How does a binder grip a surface where greasy side chains lie among charges of both signs? This site on a polyketide cyclase mixes leucines and alanines with arginines, aspartates and glutamates, and burying a charge without a partner is costly. Every structure here, and every gain, loss or tie, is computed rather than measured.

The target: MTNDSAVALAVALRDAHFGLKALARDWAQSAPPGSVRSREALGPTWQYGDLPDRAAYLDGQALELAGGLTLTVRLAVDFAAGGTDLLAAVTVEDEEGNLAELLSTGPEEFPAGAAELADGIGRCLARLNELDLPAALR

The starting nanobody, numbered sequentially like the target: QVQLVESGGGLVQAGGSLRLSCAASGSTSLIFYMGWYRQAPGKERELVAAISSTGRYTYYADSVKGRFTISRDNAKNTVYLQMNSLKPEDTAVYYCAATNVLLNKHYWGQGTQVTVSS

This is the structural model for those sequences.
């Protein structure tokens, strides 16, 4: 990986972080008064688990909604031997643990390209910004 | 909620073969990894093999490399463990596991017994 490619990836992750924060803020501001009870960041953080030769970068935002619903938007970059997987999703979970996907990009594989991965992260953010949340929740 | 159901365990002579299956159901679209752990009596549970949702990443414990093969059929949400050249030390309860990396959630099956007689 060249220095320019590493910087492009870092900038893409930074832009996604602030883009997720802005998205969550905009969703909360557009919601009826009292319908969003809280917001919190779900990252950035690393997840390692039991599997060797991989680590995931996770970022996201959670909105606690009235009625016991939790809305989350998440981005995951799973760096692994043989390639990197990228996924973004918006989910809603009720207090009983039932979960619905409002949007999922599906995993996208990047065999070795940091610049391609940076572009992929940008596409995930763009797609997340296209979600009409009020319509998806009705 | 994700449910995992293992099958294919049993009794087999040393040198023989078995194929384990793990069918996943429920909210499976965000599962990043599926795989197999095993636990023999008095021992800690150990990771045996794992496969990513795309199949690009696979892992095998050193003790099973060359003898076991993990594969998946995404249309059926099913993961297979082909176990060849079985040894008595492979005797254990084998547990299917699935990991949703994005939600940091882990799911376990109830296990299937594999017994290898000498």
């Amino acid at each position: 990986m060249t220095n320019d490619s590493a910087v492009a990836l870092a900038v893409a992750l930074r832009d996604a972080h602030f883009g997720l924060k802005a998205l969550a803020r905009d969703w909360a501001q557009s919601a009826p008064p009292g319908s969003v009870r809280s917001r919190e960041a779900l990252g950035p953080t690393w997840q390692y688990g039991d599997l060797p030769d991989r680590a995931a970068y996770l970022d996201g935002q959670a909105l606690e909604l009235a009625g016991g619903l939790t809305l989350t938007v998440r981005l995951a970059v799973d760096f692994a031997a043989g390639g990197t997987d990228l996924l973004a999703a918006v989910t809603v979970e009720d207090e009983e643990g039932n979960l619905a996907e409002l949007l999922s990009t599906g995993p996208e594989e990047f065999p070795a390209g940091a610049a391609e991965l940076a572009d992929g992260i940008g596409r995930c953010l763009a797609r997340l910004n296209e979600l009409d949340l009020p319509a998806a929740l009705r | 909620q994700v449910q995992l159901v293992e099958s294919g365990g049993g009794l087999v002579q040393a040198g023989g073969s078995l194929r384990l299956s793990c069918a996943a159901s429920g909210s499976t679209s965000l599962i990043f990894y599926m795989g197999w752990y095993r636990q023999a009596p008095g021992k800690e549970r150990e990771l045996v093999a794992a496969i990513s949702s795309t199949g690009r990443y696979t892992y095998y414990a050193d003790s099973v490399k060359g003898r076991f093969t993990i594969s998946r059929d995404n249309a059926k949400n099913t993961v297979y463990l082909q176990m060849n050249s079985l040894k008595p030390e492979d005797t254990a309860v084998y547990y299917c596991a699935a990991t949703n990396v994005l939600l940091n959630k882990h799911y376990w099956g109830q296990g299937t017994q594999v017994t290898v007689s000498s």

Initially, binder Tyr33 hydrogen-bonds to target Arg54 and Asp78, binder Arg56 pairs with target Glu109, and binder Phe32 and Leu102 cover target Ala76 and Leu87. This nanobody is the current lead until another design outranks it.

Will the target be bound less tightly after Arg56 to Lys and Leu103 to Gly? Yes, less tightly, by prediction. Lysine keeps the salt bridge to target Glu109, but glycine gives up leucine's contacts with target Arg74 and Leu99. Binder Thr54 also loses its hydrogen bond to Glu109. The missing leucine is a plausible cause, though the substitutions are not separated.

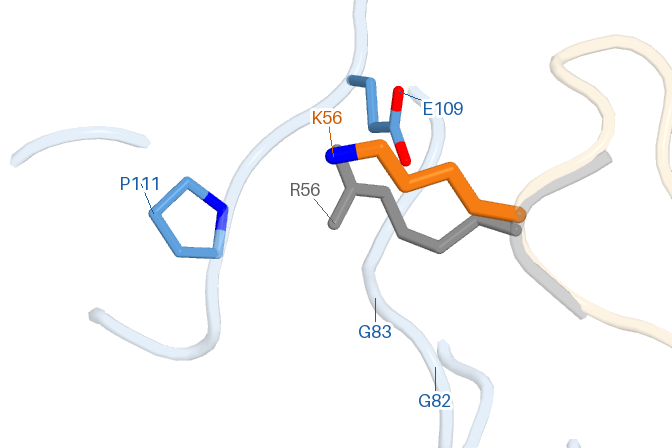
Arg56 to Lys near target Gly82, Glu109 and Pro111, with the old side chain gray, the new orange and target residues blue. Throughout, dashed lines are the polar contacts of just the one model drawn; the text follows the consensus of the predictions, so the two can differ.

How would you characterise binding after Tyr57 to Gln and Leu103 to Phe? It is predicted to be impaired. Tyrosine lies against target Leu51, Arg54 and Ala80 and hydrogen-bonds to the Pro52 backbone; glutamine instead bonds to the Gly82 and Gly83 backbone. Binder Phe103 keeps target Arg74 but trades Leu99 for Thr91. The new bonds may not repay the lost aromatic packing.

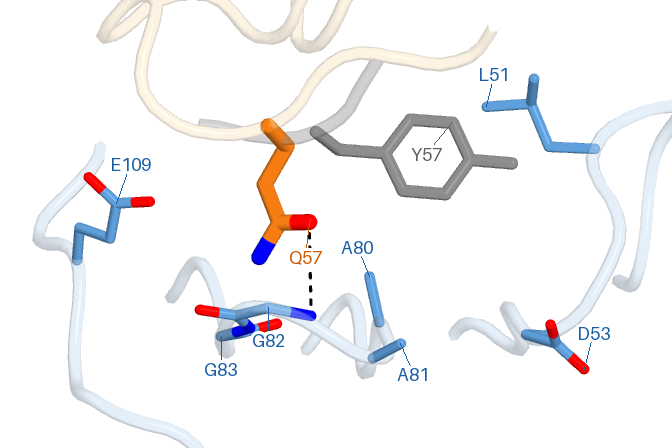
Tyr57 to Gln near target Leu51, Ala80, Gly82 and Gly83.

Is Thr54 to Gly with Tyr59 to Phe harmful or helpful? Helpful, the computation suggests. Glycine surrenders threonine's hydrogen bond to target Glu109, while phenylalanine rests on target Pro52 as tyrosine does. Binder Phe32 gains contact with target Asp85, but the contacts offer no clear explanation. Both substitutions are carried forward in the current lead.

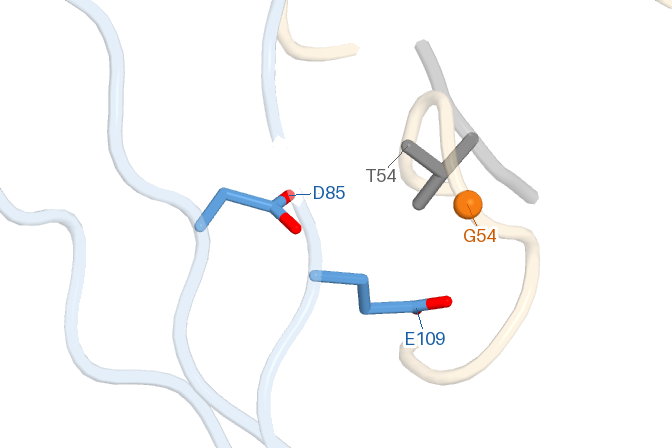
Thr54 to Gly beside target Asp85 and Glu109.

Any binding penalty from Gly55 to Ser and Arg56 to His? Essentially none is predicted, and no bonus either. Serine finds no lasting partner. Histidine loses arginine's salt bridge but keeps its packing on target Gly82, Gly83 and Glu109, and hydrogen-bonds to Glu109 and the Gly83 backbone, which may compensate. The current lead stays.

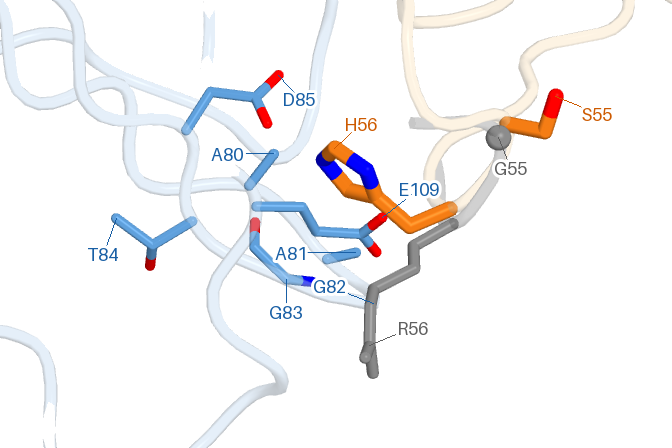
Gly55 to Ser and Arg56 to His near target Gly82, Gly83 and Glu109.

Is binding better after Arg56 to Glu and Leu102 to Ile, or not? It is not; it is modelled as worse. Isoleucine preserves leucine's contacts with target Arg74, Ala76 and Leu87. Glutamate, however, replaces a salt bridge with a negative charge close to target Asp85 and Glu109, so repulsion is the likelier explanation.

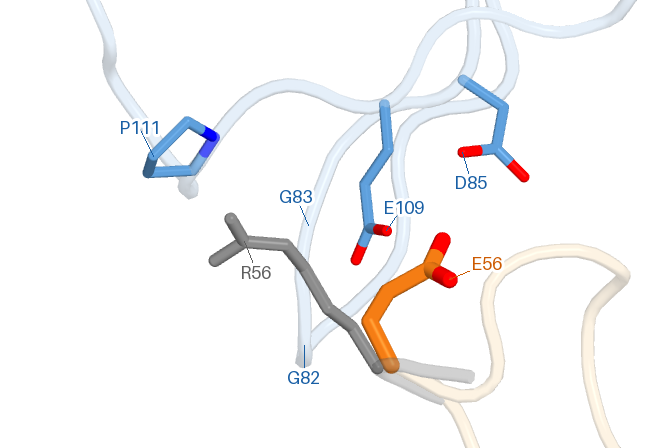
Arg56 to Glu near target Gly82, Asp85 and Glu109.

Will the target be held less tightly after Phe59 to Leu and Leu102 to Gln? Yes, far less tightly, the prediction says. Binder Leu59 still meets target Pro52, but glutamine retains only target Arg74, letting go of Ala76 and Leu87. A polar amide probably suits that nonpolar patch poorly. Binder Tyr37 also loses its hydrogen bond to target Asp50.

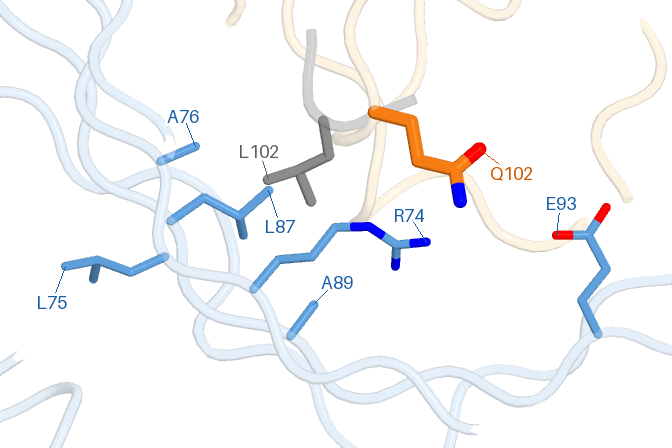
Leu102 to Gln near target Arg74, Ala76 and Leu87.

What is the binding outcome of Leu30 to Asn and Tyr33 to Asn? Predicted binding is greatly impaired. Binder residue 30 leaves target Leu87. Tyrosine's packing against target Leu51, Arg54 and Asp78, and its hydrogen bonds to that charged pair, give way to a bond with Asp85. The whole binder shifts, suggesting that the replaced side chains help seat it.

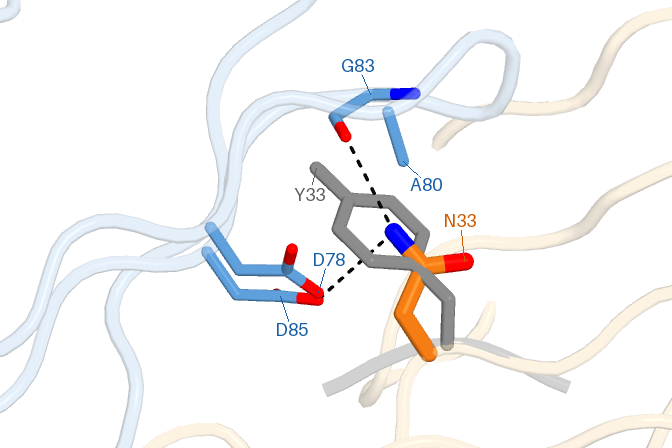
Tyr33 to Asn near target Asp78 and Asp85, with the old binder laid onto the new pose.

Does Phe32 to Asn with His106 to Arg harm or help? It is predicted to help. Phenylalanine lies against target Ala76, Asp78, Asp85 and Leu87; asparagine hydrogen-bonds to Asp78 while touching Leu87 and Pro107. Arginine forms a salt bridge with target Asp50, which histidine only grazes. Each substitution gives an acid a partner, so either could contribute. Both join the current lead.

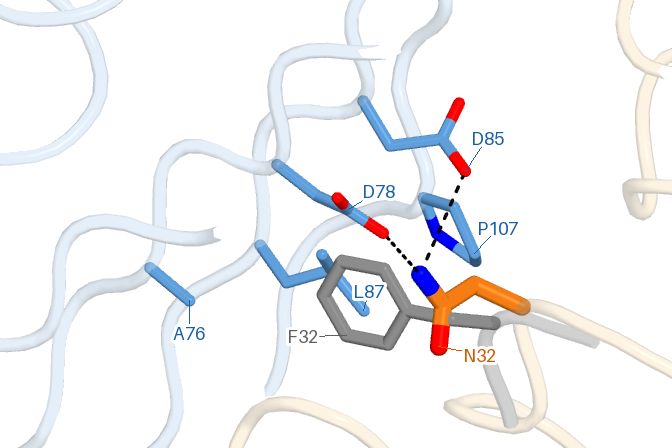
Phe32 to Asn near target Asp78, Leu87 and Pro107.

Is there a penalty for Asn32 to Phe and Leu102 to Phe? Yes, a computed penalty. Restoring binder Phe32 removes the hydrogen bond to target Asp78. Binder Phe102 keeps target Arg74, Leu75, Ala76 and Leu87 but misses Ala88 and Ala89, which leucine reaches. Either loss could matter.

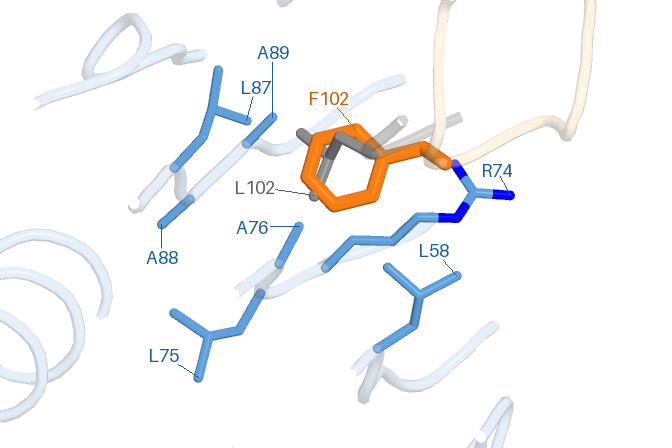
Leu102 to Phe near target Arg74, Leu87, Ala88 and Ala89.

Is binding better after Asn100 to Met and Leu102 to Phe? No, it is expected to be worse. Neither side chain at binder position 100 engages the target steadily, and this time phenylalanine keeps leucine's partners. Yet binder Leu30 leaves target Leu87 and Ser104, and binder Asn32 loses its bond to target Asp78. The bulkier ring may unsettle its neighbours, though methionine could share the blame.

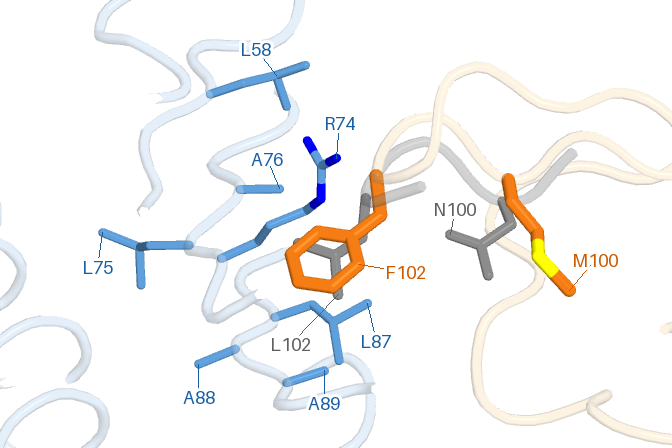
Asn100 to Met and Leu102 to Phe, with target Arg74, Ala76 and Leu87.

Will the grip loosen after Tyr57 to Phe and Val101 to Asn? Yes, the modelled grip is far looser. Without its hydroxyl, the ring loses the bond to the target's Pro52 backbone and moves toward Gly82, Gly83, Thr84 and Glu109. Asparagine bonds to target Arg54 and Asp78, which valine merely brushes, but binder Asn32 loses its own bond to Asp78. The new contacts may be displacing more useful ones.

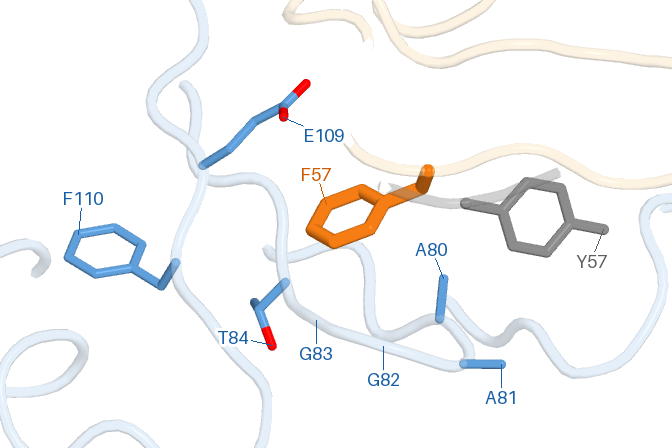
Tyr57 to Phe near target Ala80, Gly82, Thr84 and Glu109.

How does binding fare with the binder's Gly54 to Arg and Arg106 to Asn? It is severely impaired in the prediction. The new arginine forms a salt bridge with target Glu109, which glycine scarcely reaches, but asparagine forfeits the one with target Asp50. Binder Asn32 also slips off target Leu87 and Pro107. One salt bridge apparently cannot simply stand in for another.

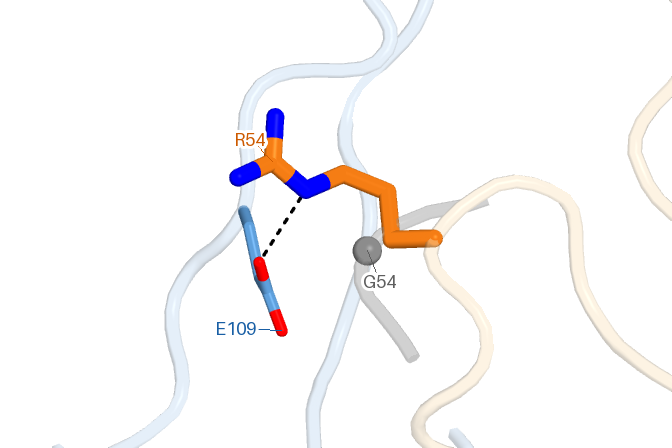
Gly54 to Arg beside target Glu109.

Is Gly54 to His with Asn104 to His harmful or helpful? Harmful, as computed. Binder His54 adds packing on target Glu109 and a hydrogen bond to the Pro107 backbone. Binder His104 keeps asparagine's bond to target Gln47 and adds contact with Leu58. These gains do not explain the result; perhaps the loop benefits from glycine's backbone freedom.

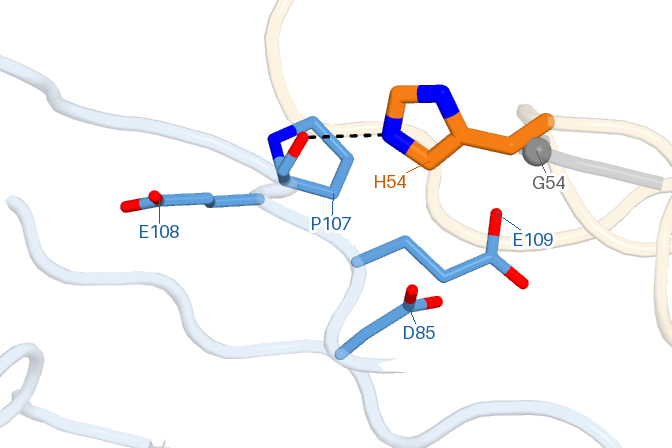
Gly54 to His near target Pro107 and Glu109.

Any binding penalty from Ile31 to Leu and Leu102 to Trp? Yes, a large predicted one. Binder residue 31 loses only a faint touch on target Pro107. Tryptophan abandons target Ala76, Leu87, Ala88 and Ala89 for Leu58 and Asp59, and binder Asn32 loses its bond to target Asp78. The indole seems too large for leucine's place.

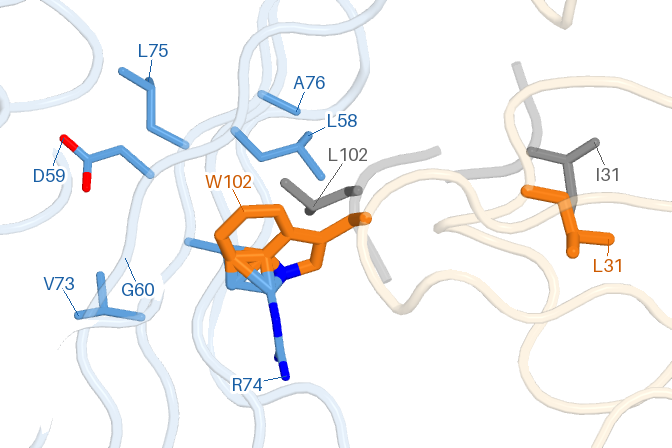
Ile31 to Leu and Leu102 to Trp, with target Leu58, Asp59 and Arg74.

Is binding better after Arg56 to Lys and Val101 to Glu, or not? It is predicted to be far worse. Lysine here loses the salt bridge to target Glu109 and the contact with Pro111. Where valine sits loosely, glutamate pairs with target Arg54 but also approaches the like-charged Asp78. Repulsion and the lost bridge plausibly outweigh the new pairing.

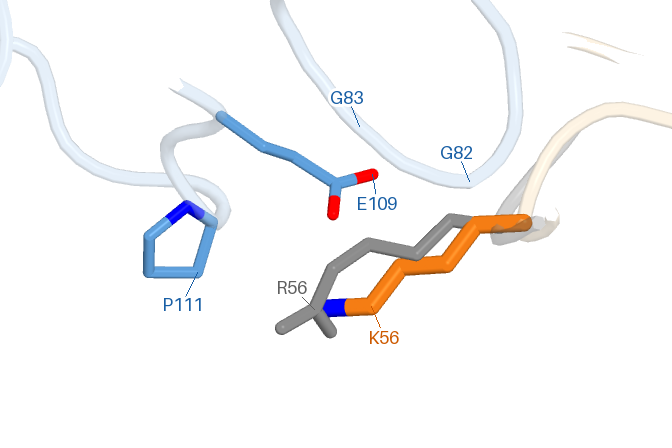
Arg56 to Lys beside target Gly82, Glu109 and Pro111.

The best design overall carries Phe32 to Asn, Thr54 to Gly, Tyr59 to Phe and His106 to Arg. It is predicted to bind far better than the start, with a confidently modelled interface.

Its sequence: QVQLVESGGGLVQAGGSLRLSCAASGSTSLINYMGWYRQAPGKERELVAAISSGGRYTFYADSVKGRFTISRDNAKNTVYLQMNSLKPEDTAVYYCAATNVLLNKRYWGQGTQVTVSS

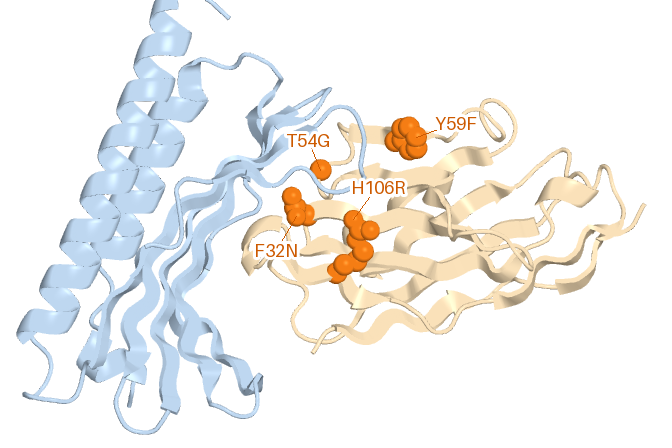
The final complex, with the target pale blue, the binder pale orange and side chains that differ from the start as orange spheres.

What, then, does this target want? Substitutions come in pairs here, so single-position preferences are inferences. The predictions favor a medium-sized aliphatic side chain at binder position 102, over target Ala76 and Leu87, with binder Leu30 and Leu103 packing nearby. They favor tyrosines that both pack and hydrogen-bond: binder Tyr33 at target Leu51, Arg54 and Asp78, and binder Tyr57 at target Pro52 and Ala80. They also favor partners for the target's acids Asp78, Glu109 and Asp50, supplied respectively by binder Asn32, Arg56 (or histidine) and Arg106, alongside a small Gly54 and an aromatic Phe59.

On the binder, the predictions disfavor designs with glutamate at 56 or 101, an amide or aromatic ring at 102, bulk at 54, or new contacts bought by breaking those at 32, 33 and 57.